The target is a hemerythrin family protein from a Rhodospirillales bacterium. The site lies on its helices, between residues 76 and 122, where leucines and a phenylalanine sit among glutamates and a glutamine.

Target sequence: MALIIWDQAYSVGIKALDADHIVIASLINHVDDAKQAATDEATVGSILSALIAYAGTHFRREERMMIDAGYADVERHREEHRLLEEQLVELHEAYARTPDPNLSQEIMELLRFWLVEHILKVDRRYVPSLRAAGLR

The binder is a nanobody, with binding loops CDR1, CDR2 and CDR3.

Starting sequence: EVQLVESGGGLVQPGGSLRLSCAASGYTFSLSNEGWYRQAPGKGREFVAAIVFYGSTDYADSVKGRFTISRDNSKNTVYLQMNSLRAEDTAVYYCAASQSWRYNFDYWGQGTQVTVSS

Predicted complex (target, then binder):
Amino acid sequence: MALIIWDQAYSVGIKALDADHIVIASLINHVDDAKQAATDEATVGSILSALIAYAGTHFRREERMMIDAGYADVERHREEHRLLEEQLVELHEAYARTPDPNLSQEIMELLRFWLVEHILKVDRRYVPSLRAAGLR
Amino acid sequence: EVQLVESGGGLVQPGGSLRLSCAASGYTFSLSNEGWYRQAPGKGREFVAAIVFYGSTDYADSVKGRFTISRDNSKNTVYLQMNSLRAEDTAVYYCAASQSWRYNFDYWGQGTQVTVSS
């Protein structure tokens, strides 16, 4: 019973970025599965740390592609990544200080929001530029 | 420049309802946390409700079940629906915004008066 069921509507049509988004969705589902089966918050916290690190790596890859393709609004897009990352880091640091199922659930809600809203609304804006630069 | 402008305050009878609005500009509203605080005469500012940009909400115990915070990112606006109002709810209500996690609110509106009186 996946929290996030991947839908083709989430695709940005760029293979490397779609693969990243699919991996992130799968990791979110793994955290959710671990929480439902959860024995302790330390195990959940370790998976969350890995997910957060992967999301950051994905942001850097996405930004590099946008820069290389000459996407005009790259600075605005990077600012949105920075803001999302700052919220995620602060929330995760609060969780690390006081492991709490409510905090780990809130991190999951933030990640789900990012996957759905950022991909569907913000990431689509770069697609014409990346395609014009030959990325598929 | 960040601006937060509250509206919708007024005089209402006990048991009545009001809806406050806060129009925001000058920051990335869709990725910011929003909140409402209130200050009664002679008292300190007190937390009322907050909503994070990804949807989670929190309420002061004194307003749970009566007040509802919501947001509309397309209008850069946060709302406070206040039902079953009591005399104790009389205060100046302030909108607040933060781009930090939780309730480290950095930006504040000028406030709107809510008066609950027979």
């Amino acid at each position: 019973m996946a929290l996030i069921i991947w839908d083709q509507a989430y695709s940005v049509g760029i293979k490397a970025l779609d693969a990243d988004h699919i991996v992130i969705a799968s990791l979110i589902n793994h955290v959710d599965d671990a929480k439902q089966a959860a024995t302790d918050e330390a195990t959940v916290g370790s998976i969350l740390s890995a997910l957060i690190a992967y999301a950051g790596t994905h942001f850097r890859r996405e930004e590099r592609m946008m820069i290389d393709a000459g996407y005009a609004d790259v600075e605005r897009h990077r600012e949105e990544h920075r803001l999302l990352e700052e919220q995620l880091v602060e929330l995760h640091e609060a969780y690390a200080r006081t492991p709490d199922p409510n905090l780990s659930q809130e991190i999951m809600e933030l990640l789900r929001f990012w996957l759905v809203e950022h991909i569907l609304k913000v990431d689509r804006r770069y697609v014409p530029s990346l395609r014009a630069a030959g990325l598929r | 420049e960040v601006q937060l402008v509250e509206s919708g305050g007024g005089l209402v009878q006990p048991g009545g309802s009001l809806r406050l609005s806060c129009a925001a500009s000058g920051y990335t509203f869709s990725l910011s946390n929003e909140g409402w605080y209130r200050q009664a005469p002679g008292k300190g500012r007190e937390f009322v409700a907050a909503i994070v940009f990804y949807g989670s909400t929190d309420y002061a115990d004194s307003v749970k079940g009566r007040f509802t915070i919501s947001r509309d990112n397309s209008k850069n606006t946060v709302y406070l629906q206040m039902n079953s109002l009591r005399a104790e709810d009389t205060a100046v209500y302030y909108c607040a915004a933060s781009q930090s996690w939780r309730y480290n609110f950095d930006y504040w509106g000028q406030g709107t008066q809510v008066t609950v009186s027979s």

Numbering runs sequentially along each chain, and every mutation is in the binder. All structures and binding effects here are computed, and none is measured.

## Design 1: position 100

In CDR3, S100 hydrogen-bonds through its backbone to the target's Q87. Does changing S to Y at position 100 lose affinity?

Result: Yes, predicted affinity is lost. The variant has no reliable pose, so the cause is uncertain, though tyrosine may fit poorly here. The starting design stays.

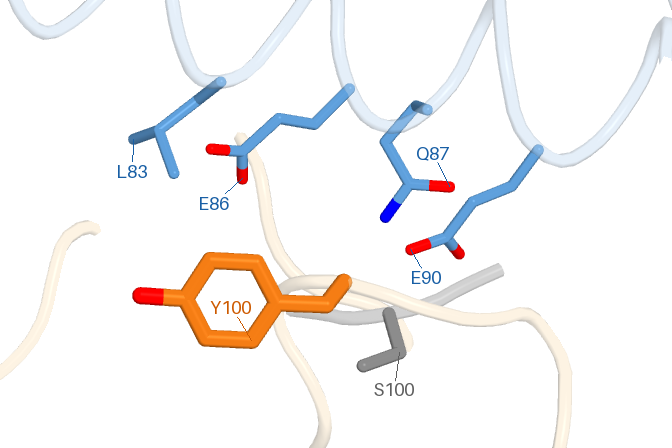
S to Y at position 100, overlaid on the earlier pose, with the old side chain gray, the new one orange and target residues L83, E86, Q87 and E90 blue. Here and below, any dashes link polar atoms that lie close in one sampled model; the text counts only contacts that most of the models share.

## Design 2: positions 53 and 102

F53 in CDR2 rests against the target's L84, Q87, L110 and F113, while R102 in CDR3 grazes its E106. Do F to L at position 53 and R to M at position 102 leave the target bound more firmly?

Result: No, far less firmly in the prediction. No dependable pose emerges, and the two effects cannot be separated. Both mutations are dropped.

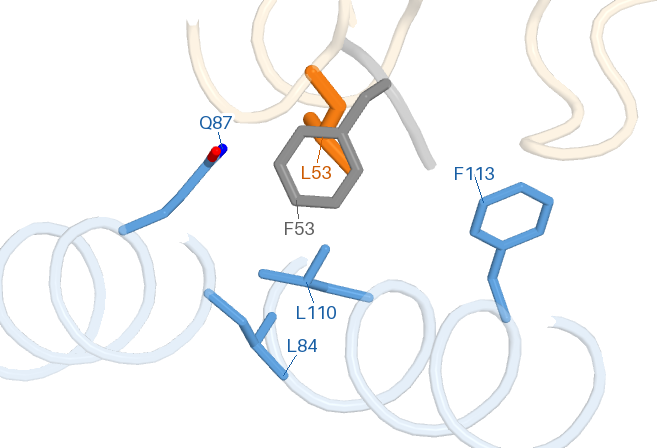
F to L at position 53, with target L84, Q87, L110 and F113.

## Design 3: position 28

T28 in CDR1 touches the target's L83. Is T to I at position 28 enhancing, neutral or detrimental?

Result: Enhancing, as modelled. Isoleucine keeps L83 and also reaches the target's R76, E79 and E80. Its larger nonpolar side chain probably covers the carbon portions of these charged residues. This becomes the best design so far.

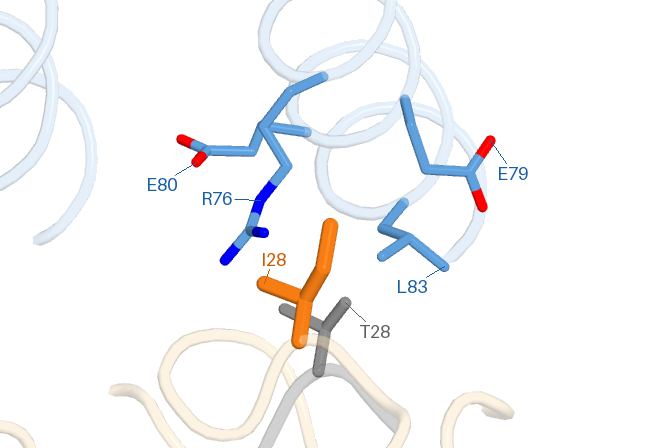
T to I at position 28, with target R76, E79, E80 and L83.

## Design 4: position 31

L31 in CDR1 nestles against the target's E80, L83, L84 and F113. Does L to R at position 31 hurt binding?

Result: Yes, it hurts predicted binding badly, and the binder cannot be placed with confidence. A long, charged side chain probably suits this largely nonpolar patch poorly, despite E80. Leucine stays.

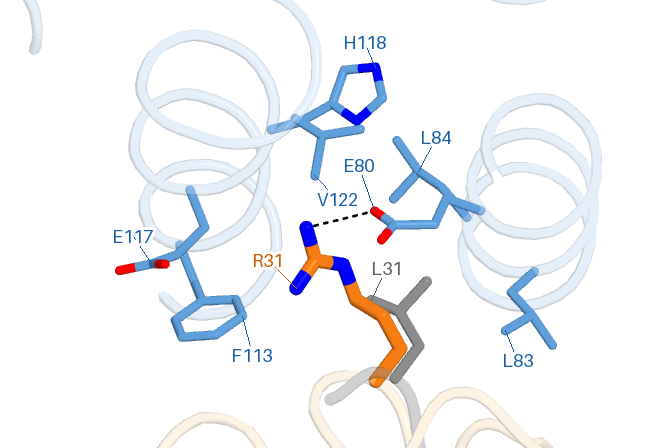
L to R at position 31, with target E80, L83, L84, F113, E117, H118 and V122.

## Design 5: position 31

The same leucine spans the target's E80, L83, L84 and F113. How does L to S at position 31 change binding?

Result: It erodes computed binding. Serine touches only the target's L83, and the binder's Q99 and W101 lose backbone hydrogen bonds to the target's Q87 and E90. Serine seems too small and polar to hold the patch, and is discarded.

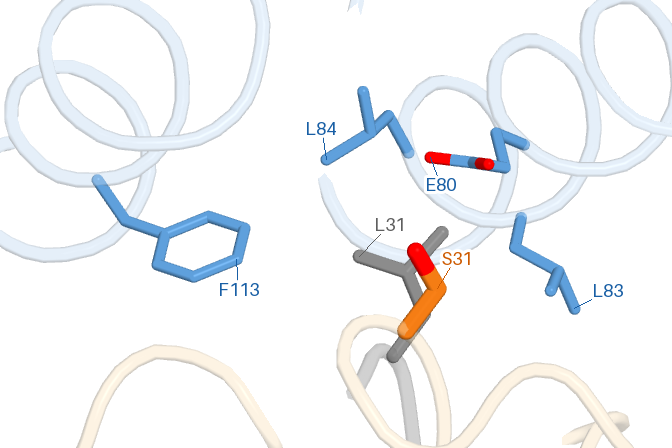
L to S at position 31, with target E80, L83, L84 and F113.

## Design 6: position 100

In the best design so far, S100 only brushes the target's Q87 and E90. Does S to H at position 100 lose affinity?

Result: No, it gains predicted affinity and is carried forward. Histidine lies against the target's E90 and hydrogen-bonds to it. The binder's L31 backbone and W101 gain bonds to the target's Q87 and E106 respectively, while its S56 loses one to E109. Histidine may reach the glutamate better than serine and fit more easily than tyrosine.

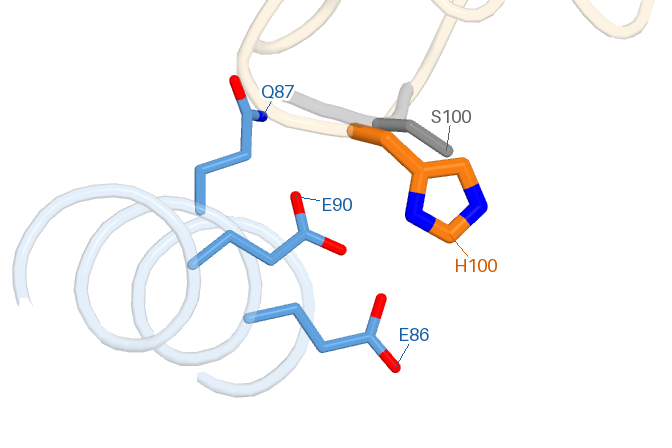
S to H at position 100, with target E86, Q87 and E90.

## Design 7: position 54

Y54 in CDR2 hydrogen-bonds to the target's E106 and presses against E106, E109, L110 and F113. Does Y to S at position 54 hold the target more firmly?

Result: No, the model has it held far less firmly, with no trustworthy pose. Serine keeps a hydroxyl but presumably lacks the ring's reach and covering surface. Tyrosine stays.

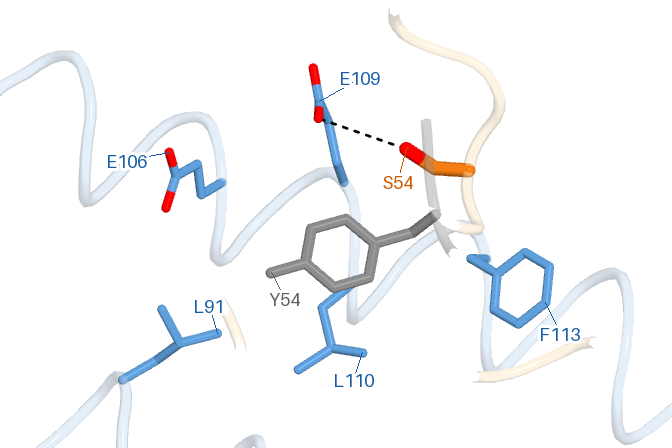
Y to S at position 54, with target L91, E106, E109, L110 and F113.

## Design 8: positions 33 and 53

N33 in CDR1 hydrogen-bonds to the target's Q87, and F53 contacts its L84, Q87, L110 and F113. Is pairing N to S at position 33 with F to L at position 53 enhancing, neutral or detrimental?

Result: Detrimental, by prediction. Serine makes no lasting contact, and leucine keeps only L110 and F113. The binder's W101 also loses its bond to the target's E106. Both smaller side chains let go of Q87, which may explain the loss, though neither is isolated. The pair is dropped.

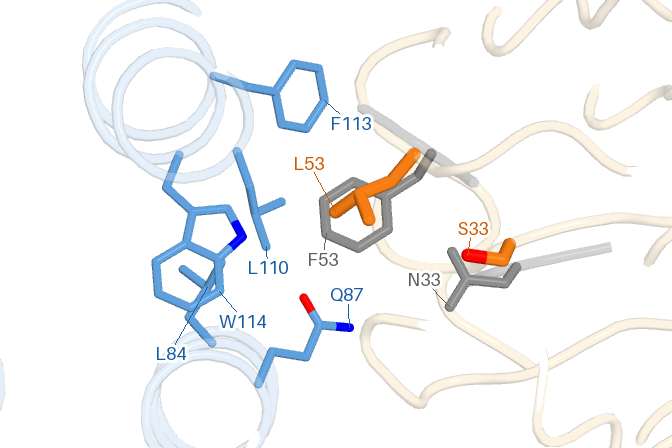
N to S at position 33 and F to L at position 53, with target L84, Q87, L110, F113 and W114.

## Design 9: positions 30 and 31

In CDR1, S30 skims the target's F113. L31 contacts E80, L83, L84 and F113, and its backbone bonds to Q87. Do S to W at position 30 and L to V at position 31 hurt binding?

Result: No, together they help predicted binding, giving a new best design so far. Tryptophan hydrogen-bonds to the target's E80 and spreads over E80, F113, E117, H118 and V122. Valine retains L83, L84 and the Q87 bond. The pair probably covers more surface, but the credit cannot be divided.

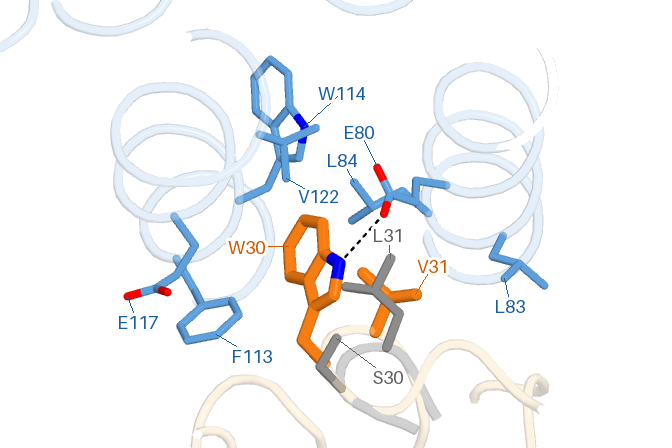
S to W at position 30 and L to V at position 31, with target E80, L83, L84, F113, W114, E117 and V122.

## Design 10: position 54

Y54 still bonds to the target's E106 and lies along E109, L110 and F113. How does Y to W at position 54 change binding?

Result: It erodes modelled binding. Tryptophan keeps those contacts and adds the target's Q87 and L91. However, the binder's V31 loses its bond to Q87, and its H100 and W101 lose theirs to E90, with only a new H100 backbone bond to Q87 in return. The larger ring may displace neighboring loops, and is not kept.

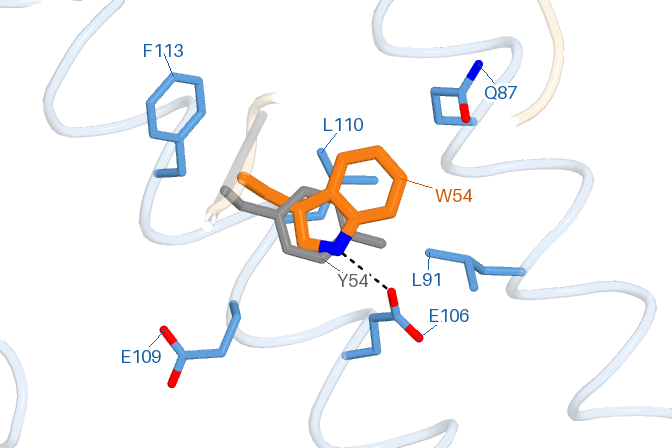
Y to W at position 54, with target Q87, L91, E106, E109, L110 and F113.

## Design 11: position 101

W101 in CDR3 covers the target's Q87, E90, L91, A94, L103 and E106, bonding to E106 and, through its backbone, to E90. Does W to V at position 101 lose affinity?

Result: No, predicted affinity is about preserved. Valine keeps Q87, E90, L91 and the backbone bond, while the binder's H100 settles against E90. The ring's further contacts appear dispensable. With no gain, tryptophan stays.

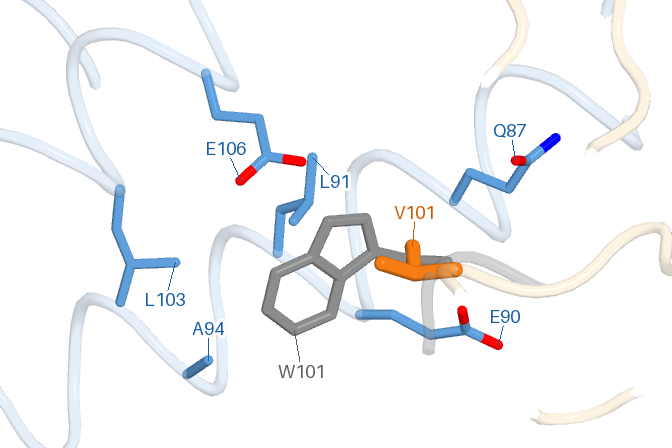
W to V at position 101, with target Q87, E90, L91, A94, L103 and E106.

## Design 12: position 53

F53 sits among the target's L84, Q87, L110 and F113. Does F to Y at position 53 leave the target bound more firmly?

Result: No, less firmly, as computed. Tyrosine touches the same residues, so the contacts offer no explanation. Its hydroxyl may be costly to bury without a partner. Phenylalanine stays.

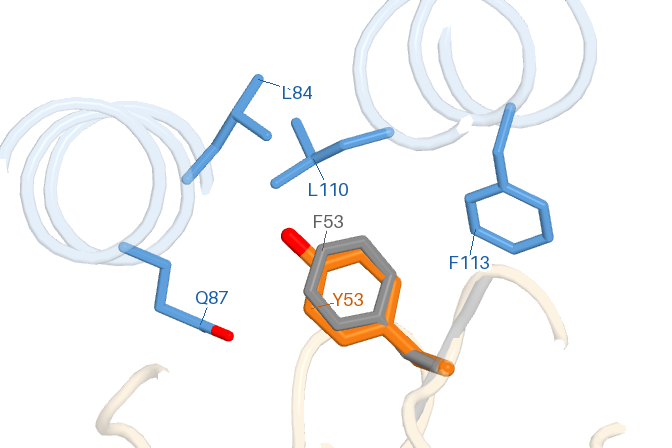
F to Y at position 53, with target L84, Q87, L110 and F113.

## Design 13: position 102

R102 makes only glancing contact with the target's L103. Is R to S at position 102 enhancing, neutral or detrimental?

Result: Strongly detrimental in the prediction, with no reliable pose. So faint a contact cannot explain this. Arginine might support the loop's shape or complement the acidic site, which would also fit design 2. It is retained.

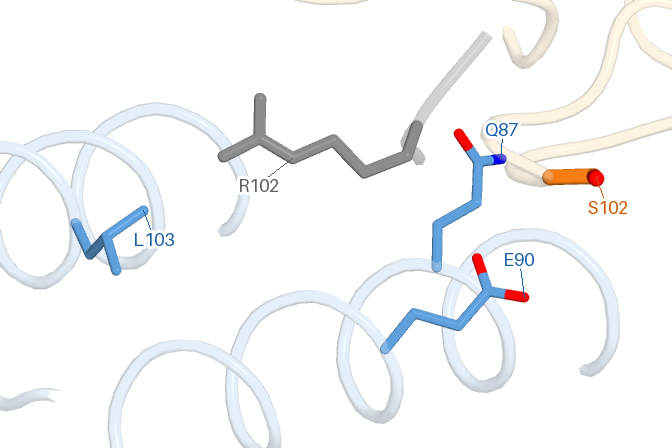
R to S at position 102, overlaid on the earlier pose, with target Q87, E90 and L103.

## Design 14: positions 54 and 101

Y54 and W101 both bond to the target's E106, with Y54 also against L110 and F113, and W101 against L91. Do Y to W at position 54 and W to V at position 101 hurt binding?

Result: No, predicted binding is essentially unchanged. W54 touches the target's L91, E109, L110 and F113, and both it and the binder's S56 bond to E106. V101 keeps Q87, E90 and L91. Since W54 alone fares worse, valine plausibly makes room for it. The best design so far stands.

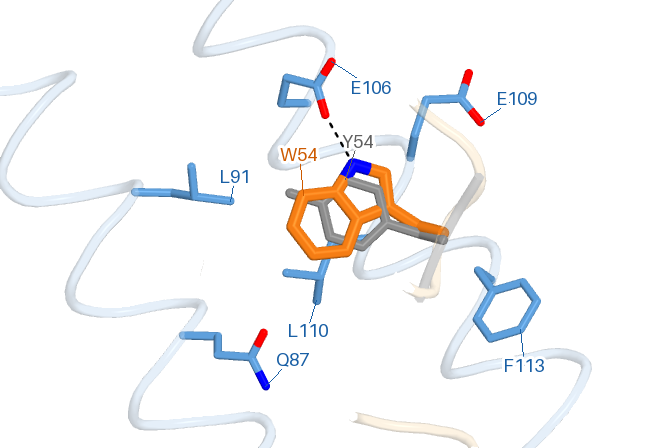
Y to W at position 54, with target Q87, L91, E106, E109, L110 and F113.

## Design 15: position 30

W30 bonds to the target's E80 and covers F113, E117, H118 and V122. How does W to R at position 30 change binding?

Result: It leaves modelled binding about as is. Arginine forms a salt bridge with the target's E80 and touches V122, but approaches the like-charged R125. The bridge may offset that repulsion and the lost ring contacts. Tryptophan stays.

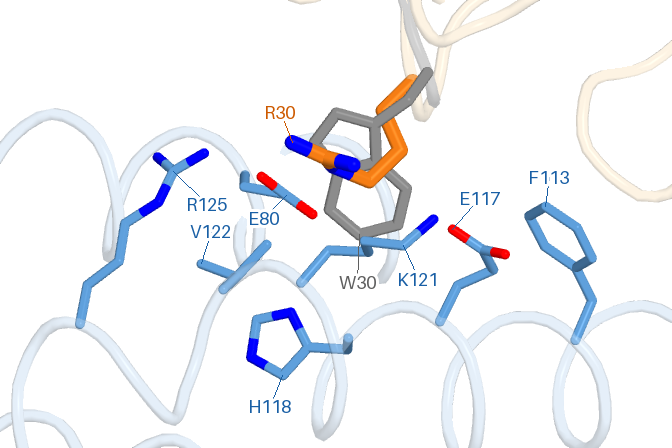
W to R at position 30, with target E80, F113, E117, H118, K121, V122 and R125.

## Design 16: positions 30 and 53

W30 stretches from the target's E80 to V122, and F53 contacts its L84, Q87, L110 and F113. Do W to Q at position 30 and F to N at position 53 lose affinity?

Result: Yes, much predicted affinity is lost. Glutamine hardly reaches the target's E80 and F113. Asparagine bonds to Q87 and touches F113 but leaves both leucines, and the binder's N33 loses its Q87 bond. Removing two rings probably uncovers too much nonpolar surface, though each one's share is unknown. Neither mutation is kept.

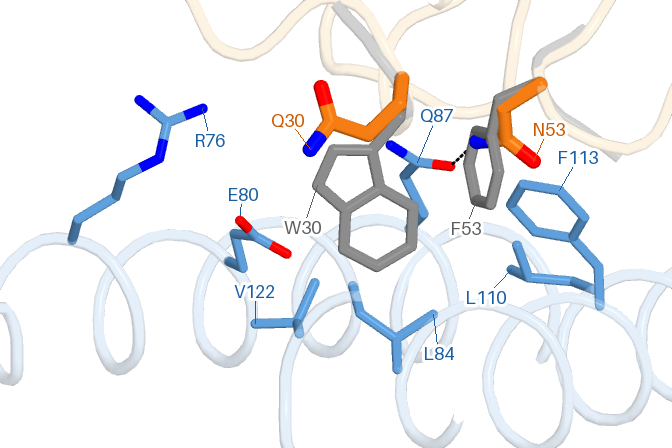
W to Q at position 30 and F to N at position 53, with target R76, E80, L84, Q87, L110, F113 and V122.

## What the target wants

The best overall is design 9, which carries I28, W30, V31 and H100. It is predicted to bind far better than the start, with moderate confidence in its interface.

Final sequence: EVQLVESGGGLVQPGGSLRLSCAASGYIFWVSNEGWYRQAPGKGREFVAAIVFYGSTDYADSVKGRFTISRDNSKNTVYLQMNSLRAEDTAVYYCAASQHWRYNFDYWGQGTQVTVSS

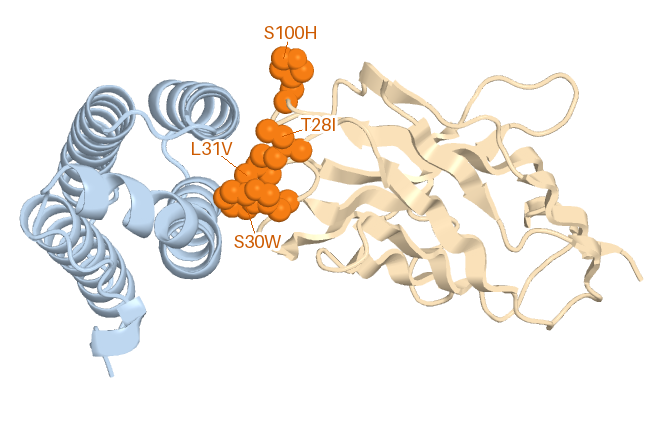
The final complex, with the target pale blue, the binder pale orange and side chains that differ from the start as orange spheres.

The predictions favor nonpolar cover for the target's L83, L84, L110 and F113, supplied by isoleucine at binder position 28, valine or leucine at 31, phenylalanine at 53 and tyrosine at 54. Around that core, they favor partners for the target's polar residues: tryptophan or arginine at 30 for E80, histidine at 100 for E90, and the Y54 hydrogen bond to E106. Asparagine at 33 bonds to Q87, though it is never changed alone. Position 101 accepts tryptophan or valine, and arginine at 102 is worth keeping despite its faint contact.

The predictions disfavor arginine or serine at 31, serine at 54 or 102, and tyrosine at 53 or 100. Every design that replaces F53 fares worse, and tryptophan at 54 breaks even only alongside valine at 101.